The starting design is a 91-residue minibinder that lays two helices against a largely helical target, a DUF2564 domain-containing protein from Paenibacillus. All structures and binding effects here are predicted by a model, and none is an experimental result.

Target sequence, possibly one domain of the protein: MSRKDSSMNEQTPLTQAQNSIDKLRHAVSQALSHPTDQSVEQAHTALERAQNAVDTAVLNETGANQQPVEFAQELLGEEMSRLNKLSAD

Starting design: SLVDELERLAERFIRYLERFRRFFREAVEAIRRSGGATPEQIERLRNLINFFAFMSKYYSARLSELLRKIEEEYERRRGGGRRRRRRRRRR

Co-folded model of the target and the binder:
């Protein structure tokens, strides 16, 4: 397989999880800064997507990718905690 | 406070950097012992570099956002009339 830098779907489960976490971080930040029904819903949708991507990475990554997958799980937990601050008050 | 959160987040980032340094050193030592790098050892280094890149991106974004919030809070406290009746705006 040659390098196709323009390949739209050349990512691993880990890369997909990482991208989903980055989108989640941004969505949570938006909801915390500008809490509206839409921004909060978008953050929860992003959380669901990131959860699914991380779960897929856990199932498909072993050995050399174990530490990055654990990190993704830890960040997912951090973003959940950030988002829960909106529900607390 | 936001400043306390900034410090906690930076400390967490440092701890992840220490984990990266440890894993990276171990990977390099394995290559030194073998006298060359196997494909598996190269893949481990690649994954560690990708881990470092992602971790750095995440924490840089978080720290920058917190810093912006701190700056906004400071301006809000000053800006409650700051541009027109601020003491430094003397004559």
């Amino acid at each position: 397989m040659s390098r196709k830098d323009s390949s739209m779907n050349e990512q691993t489960p880990l890369t997909q999880a990482q991208n989903s976490i980055d989108k989640l971080r941004h969505a949570v930040s938006q909801a915390l800064s500008h809490p509206t029904d839409q921004s909060v819903e978008q953050a929860h949708t992003a959380l669901e997507r990131a959860q699914n991507a991380v779960d897929t990475a856990v199932l498909n990554e072993t050995g050399a990718n174990q530490q990055p997958v654990e990190f993704a799980q830890e960040l997912l937990g951090e973003e959940m905690s950030r988002l829960n601050k909106l529900s607390a008050d | 406070s936001l400043v306390d959160e900034l410090e906690r987040l930076a400390e967490r980032f440092i701890r992840y950097l220490e984990r990266f340094r440890r894993f990276f050193r171990e990977a390099v030592e394995a290559i030194r012992r073998s006298g060359g790098a196997t494909p598996e050892q190269i893949e481990r280094l690649r994954n560690l570099i990708n881990f470092f890149a992602f971790m750095s991106k995440y924490y840089s974004a978080r720290l920058s956002e917190l810093l912006r919030k701190i700056e906004e809070e400071y301006e809000r406290r000053r800006g409650g009339g700051r541009r027109r009746r601020r003491r430094r705006r003397r004559r």

The binder's second helix sets F51, F54, M55, Y58 and Y59 against a mostly hydrophobic patch formed by the target's I21, P68, F71 and L75. Further along, binder residues K57, R62 and E65 form salt bridges. The first helix runs alongside, with its R12, Y16 and R19 facing the target's acidic E74 and E78. Each new design mutates the running best and is compared with it.

## Design 1: R44H and F54Y

Both mutations lie in the second helix, where R44 grazes the target's A64 and F54 packs against its Q18, I21, F71 and L75. The modelled interface deteriorates. H44 brushes the target's A64 and Q67, while Y54 loses I21 and F71. An added hydroxyl may suit this hydrophobic patch poorly, though the two mutations cannot be separated here.

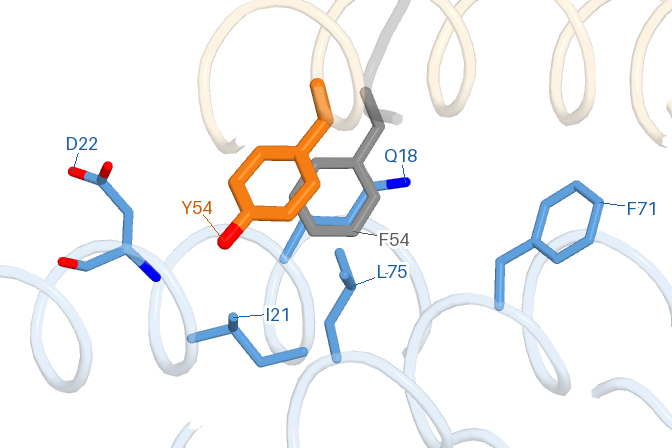
F54Y near the target's Q18, I21, F71 and L75, with the old side chain gray, the new one orange and target residues blue. These views use one predicted model apiece and draw its polar contacts as dashes; the text counts only contacts that most of the models share.

## Design 2: E5V and Y58K

E5, in the first helix, only skims the target's K85. Y58 rests on the target's R25, L75 and E79 and hydrogen-bonds to E79. By the model, this design is far less likely to bind. No reliable pose emerges, so there are no new contacts to read. Losing the well-connected tyrosine is the likelier cause.

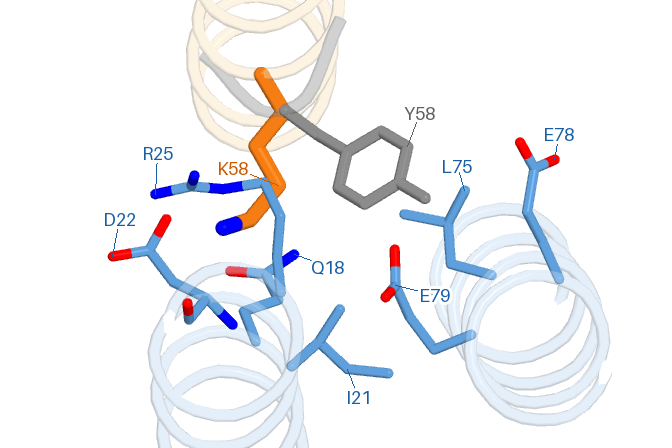
Y58K, laid onto the earlier pose, near the target's R25, L75 and E79.

## Design 3: F54L and R62S

F54 loses its ring on the hydrophobic patch. Serine replaces R62, which lies against the target's R25 and R82 and forms salt bridges with its E78 and E79. The modelled interface deteriorates sharply, and the binder cannot be placed with confidence. Giving up packing and charge pairing together is probably too much.

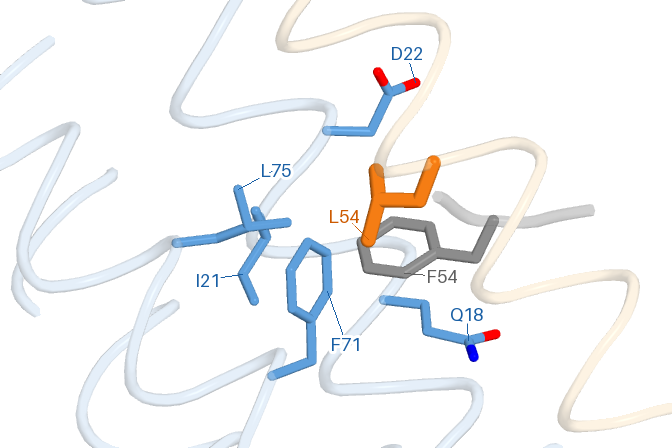
F54L beside the target's Q18, I21, F71 and L75.

## Design 4: F54L and A61M

F54L now comes with a mutation of A61, which touches the target's R25. The result is less likely to bind, by the model. M61 finds no new partner, and L54 keeps only the target's Q18 and L75, suggesting that leucine underfills the site. A pose survives this time, hinting that R62S contributed to the collapse of design 3.

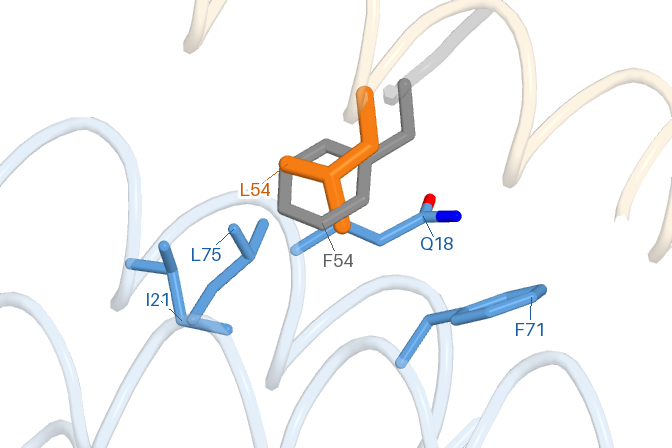
F54L among the target's Q18, I21, F71 and L75.

## Design 5: F54V

A single mutation puts a short, branched valine where F54 spans the target's Q18, I21, F71 and L75. The modelled interface deteriorates. V54 reaches only Q18, so hydrophobic character alone seems insufficient without the size to cross the patch.

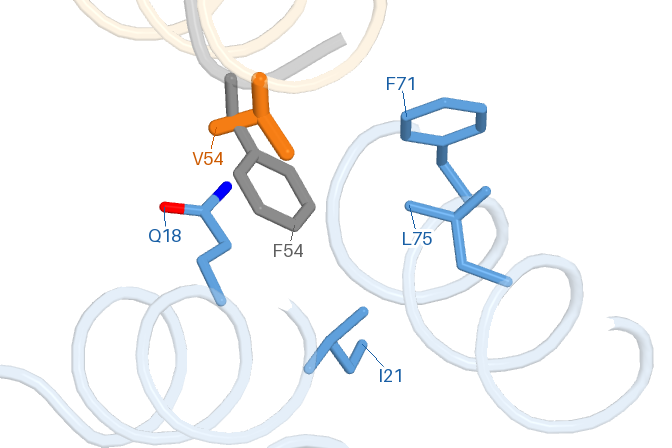
F54V with the target's Q18, I21, F71 and L75.

## Design 6: E5Y and L66Q

E5 has just its faint contact with the target's K85, and L66, in the second helix, has no consistent partner on the target. The model finds this design more likely to bind, and it becomes the running best. Neither Y5 nor Q66 makes a lasting target contact, so the contacts do not explain the gain.

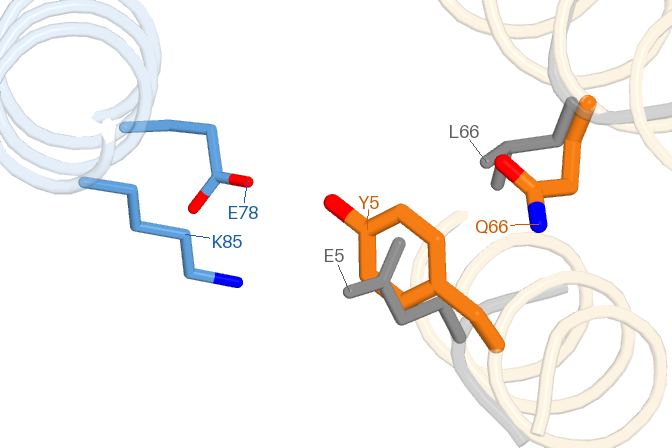
E5Y and L66Q, shown with the target's E78 and K85.

## Design 7: R44S and Y58T

In the running best, R44 hydrogen-bonds to the target's Q67, and Y58 still covers its R25, L75 and E79. With both shortened, the modelled interface deteriorates greatly. S44 merely grazes the target's A64, and T58 keeps only L75. The binder's N47 and N50 also lose hydrogen bonds. Both replacements are probably too short to reach the old partners.

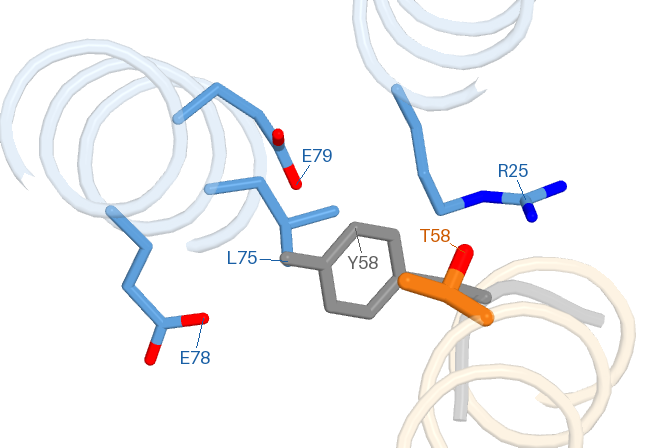
Y58T facing the target's R25, L75, E78 and E79.

## Design 8: Y5I and R19Q

Y5 has no regular target contact, while R19, also in the first helix, forms a salt bridge with the target's E74. The design is about as likely to bind as before, by the model, and is not carried forward. I5 stays clear of the target, Q19 brushes its Q67, and the binder's Y16 loses its hydrogen bond to E74. The R19 bridge seems dispensable here, perhaps because water competes well for surface charges.

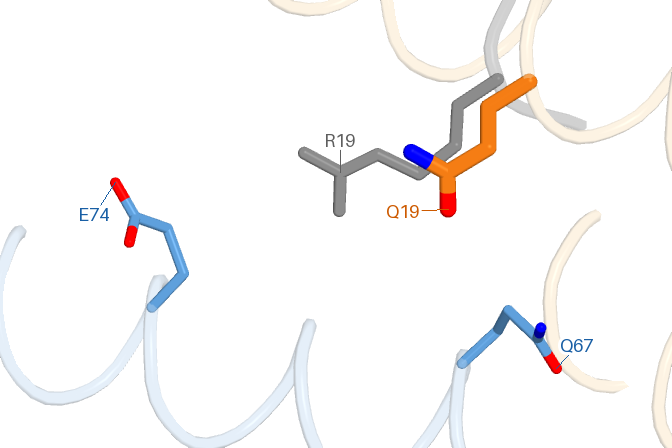
R19Q near the target's Q67 and E74.

## Design 9: R44H

Histidine alone replaces R44, the residue hydrogen-bonded to the target's Q67. The modelled interface improves, giving a new running best. H44 keeps that bond and also packs on A64 in a target loop. The binder's N47 trades its hydrogen bond to the target's N65 for packing, and its L48 meets Q67. A compact ring may let this end of the helix sit more snugly. The result also points to F54Y as the liability in design 1, although the background differs.

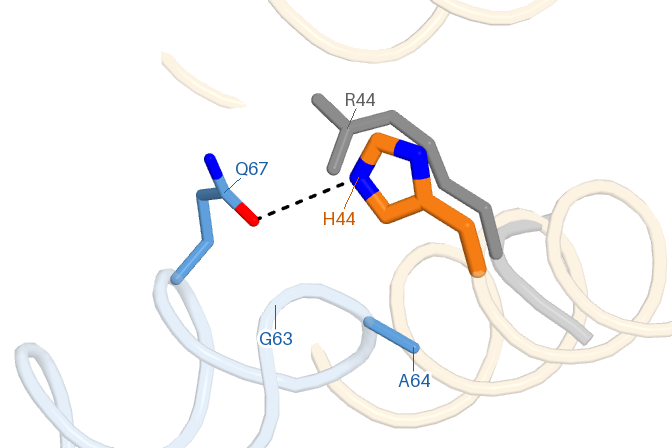
R44H beside the target's G63, A64 and Q67.

## Design 10: E40A and N47D

E40 makes glancing contact with the target's A64. N47 now packs on the target's A64 and N65 and hydrogen-bonds to the A64 backbone. The pair leaves the binder less likely to bind, by the model. A40 loses touch with the target, and D47 retains only N65, although the binder's H44 picks up a backbone bond to A64. A negative charge may sit badly against this loop, but E40A could share the blame.

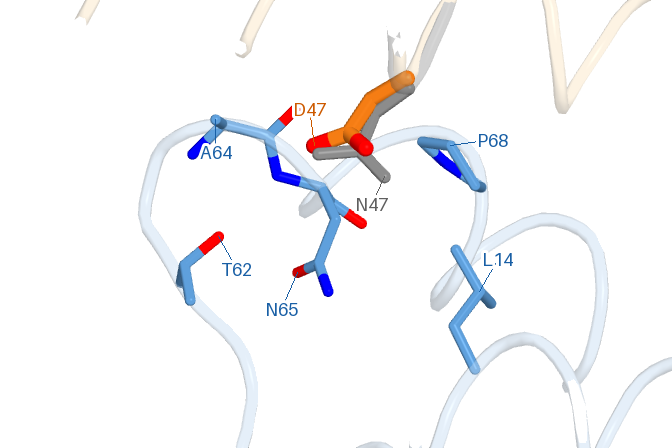
N47D next to the target's A64, N65 and P68.

## Design 11: Y16K and F23Y

In the first helix, Y16 packs on the target's F71 and E74 and hydrogen-bonds to E74, while F23 rests on its Q67. The modelled interface improves, and both mutations join the running best. K16 lies along the target's F71, E74 and L75 and forms salt bridges with E74 and E78. Y23 adds packing on the target's F71 and a hydrogen bond to E70. Lysine plausibly suits this border because its carbon chain covers hydrophobic surface while its tip reaches the acids, though either mutation could supply the gain.

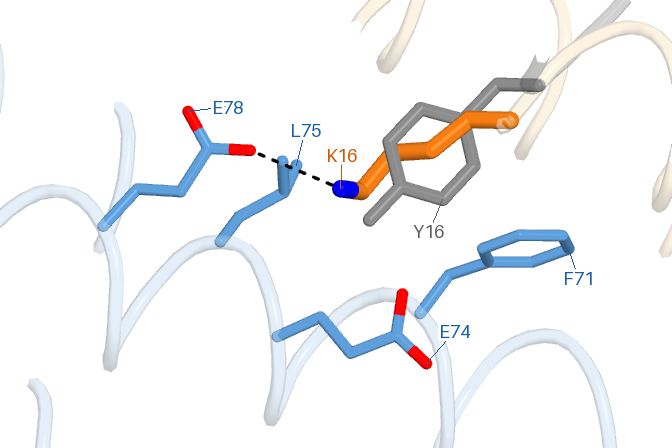
Y16K against the target's F71, E74, L75 and E78.

## Design 12: R62E

This mutation reverses the charge of R62, which bridges to the target's E78 and E79 but also lies close to its positive R82. By the model, the design is less likely to bind. E62 pairs with R82, yet gives up both former bridges and sits near the like-charged E79. The binder's M55, Y59 and A61 lose packing too. The two acids apparently count for more than the one arginine.

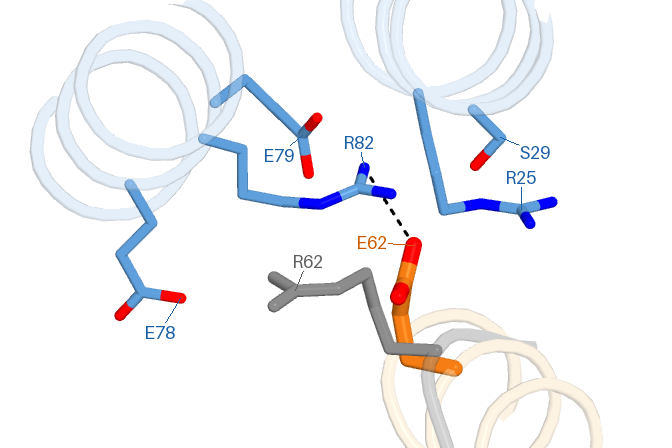
R62E among the target's R25, E78, E79 and R82.

## Design 13: N47L and F51L

N47 holds the target's loop at A64 and N65, and F51 packs against its Q18, P68, F71, A72 and L75. The modelled interface is essentially no better or worse, so the running best stands. L47 packs on the loop without the backbone bond, L51 keeps P68 and F71, and the binder's N50 regains a hydrogen bond to Q18. The remaining packing may be enough, or the two mutations may offset each other.

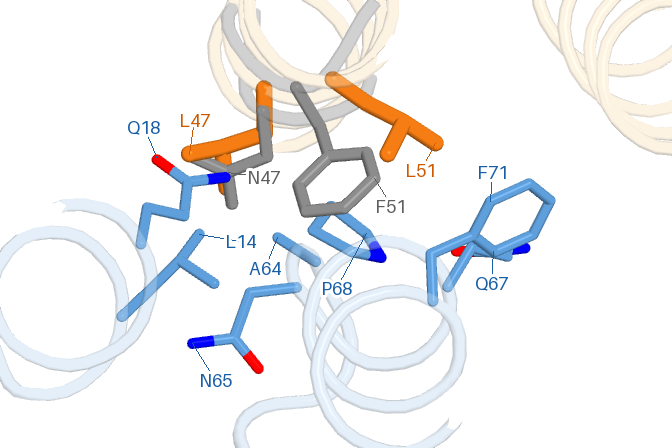
F51L and N47L near the target's A64, N65, P68 and F71.

## Design 14: F54Q

Polar glutamine replaces F54, which in the running best touches the target's Q18, I21 and L75. The model makes this design much less likely to bind. Q54 loses I21, and the binder's K16, Y23 and M55 each lose a contact as well. An amide probably fits this hydrophobic site badly enough to unsettle both helices.

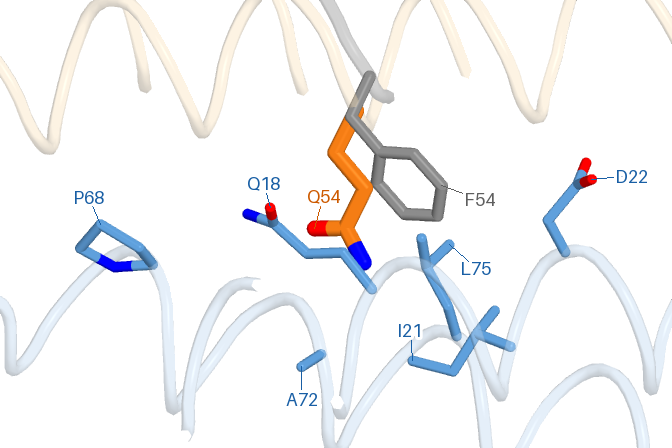
Q54, from the F54Q mutation, near the target's Q18, I21 and L75.

## Design 15: K16L

Leucine takes the place of K16, which packs on the target's F71, E74 and L75 and pairs with its E74 and E78. A large deterioration of the modelled interface follows. L16 touches only F71, and the binder's R19 loses a salt bridge to the target's E70. Since this mutation stands alone, it suggests that lysine's reach and charge matter here.

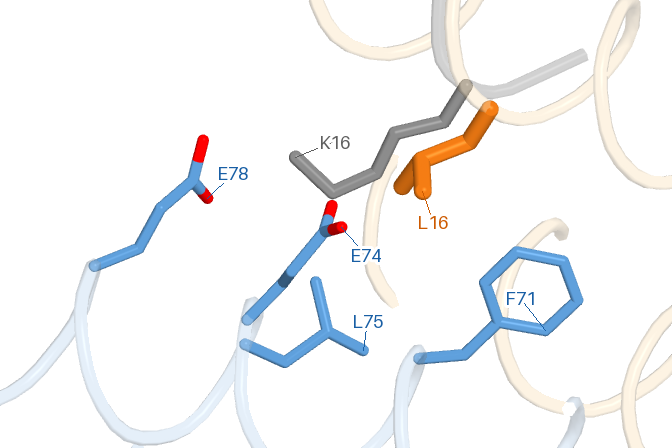
K16L beside the target's F71, E74, L75 and E78.

## Design 16: F20V and F54Y

F20, in the first helix, lightly touches the target's F71, and F54 sits on its Q18, I21 and L75. This design is far less likely to bind, by the model. V20 has no stable target contact. Y54 keeps all three partners, adds F71 and hydrogen-bonds to the Q18 backbone, so its own contacts do not explain the loss. However, the binder's K16 loses its packing on E74 and L75 and its bridge to E78. Either mutation may have shifted the first helix.

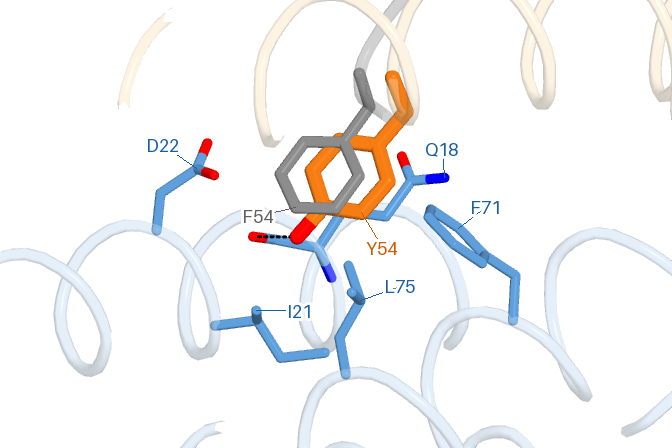
F54Y surrounded by the target's Q18, I21, F71 and L75.

## Design 17: K16H and E43I

K16 links the target's F71 and L75 to its acidic E74 and E78, while E43, in the second helix, packs on its A64. The modelled interface deteriorates severely. H16 keeps only F71, I43 just skims A64, and the binder's R19 and Y23 lose their bonds to the target's E70. Histidine, shorter than lysine and mostly neutral, probably falls short much as leucine does, though E43I may contribute.

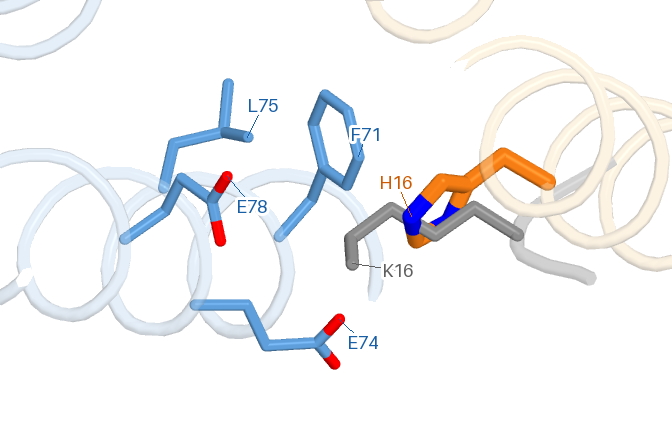
K16H opposite the target's F71, E74, L75 and E78.

## Design 18: Y58K

Lysine is now the only mutation, replacing a Y58 that packs on the target's I21, R25, L75 and E79 and hydrogen-bonds to E79. Binding becomes far less likely, by the model. K58 forms salt bridges with the target's E78 and E79 but loses I21 and L75, and the binder's R12 loses its own bridge to E78. New charge pairs apparently cannot replace the broad packing of the ring.

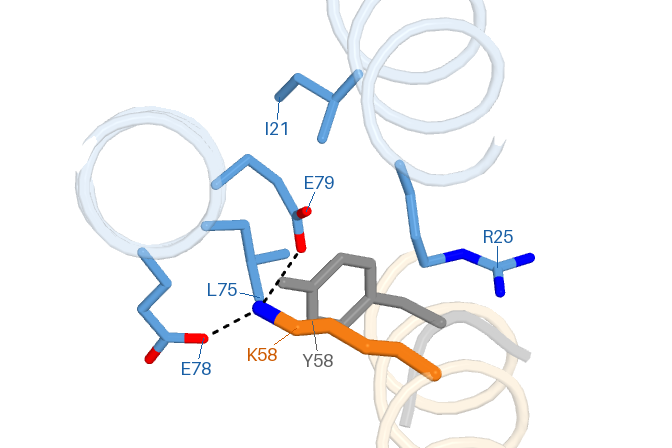
Y58K among the target's I21, R25, L75, E78 and E79.

## Design 19: K16I and F54P

Isoleucine replaces K16, with its bridges to the target's E74 and E78, and proline replaces F54, with its packing on Q18, I21 and L75. The modelled interface deteriorates drastically, leaving no dependable pose. Isoleucine cannot pair with the acids, and proline both removes the aromatic ring and tends to break helices, so both may contribute.

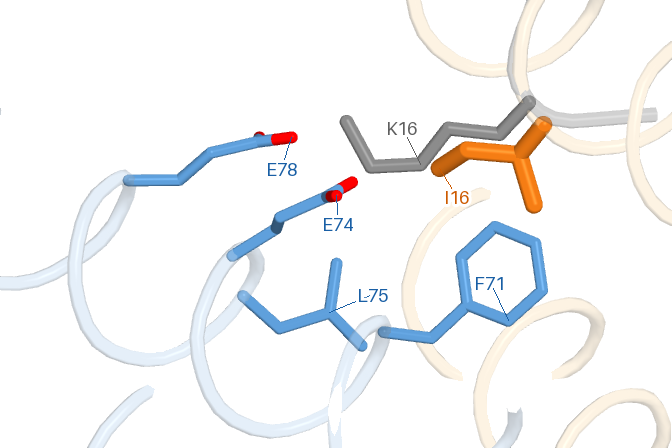
K16I, laid onto the earlier pose, near the target's F71, E74, L75 and E78.

## The overall best design

Design 11 is the best overall, carrying E5Y, Y16K, F23Y, R44H and L66Q. Its interface is predicted with confidence, and by the model it is far more likely to bind than the starting design.

Final sequence: SLVDYLERLAERFIRKLERFRRYFREAVEAIRRSGGATPEQIEHLRNLINFFAFMSKYYSARLSEQLRKIEEEYERRRGGGRRRRRRRRRR

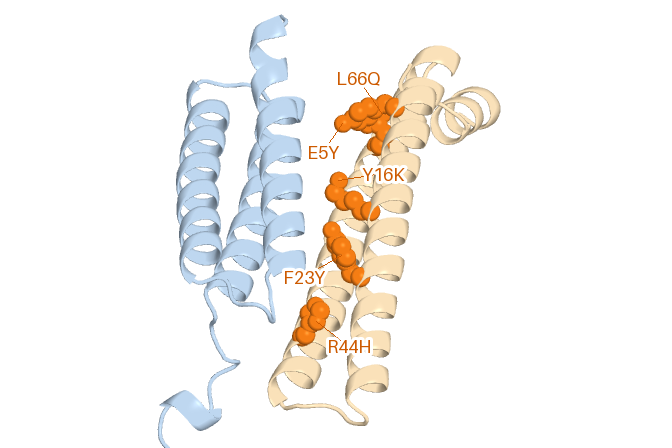
The final complex, with the target pale blue, the binder pale orange and side chains that differ from the start as orange spheres.

## What this target wants from a binder

The predictions favor an aromatic center on the binder's second helix, with phenylalanine at 54 over the target's Q18, I21 and L75, and tyrosine at 58 reaching from that patch to E79. Position 51 covers the target's P68 and F71 and appears more forgiving, accepting leucine alongside N47L.

Around this center, they favor long, positive side chains facing the target's acids: lysine at 16 for E74 and E78, and arginine at 62 for E78 and E79. Histidine at 44 suits the target's A64 and Q67. Tyrosine at 23 reaches its E70, though the benefit of that mutation is never isolated.

The predictions argue against smaller or more polar residues at 54, losing the ring at 58, shorter neutral residues at 16 and an acid at 62. Above all, they favor keeping the hydrophobic patch covered and placing salt bridges around its rim.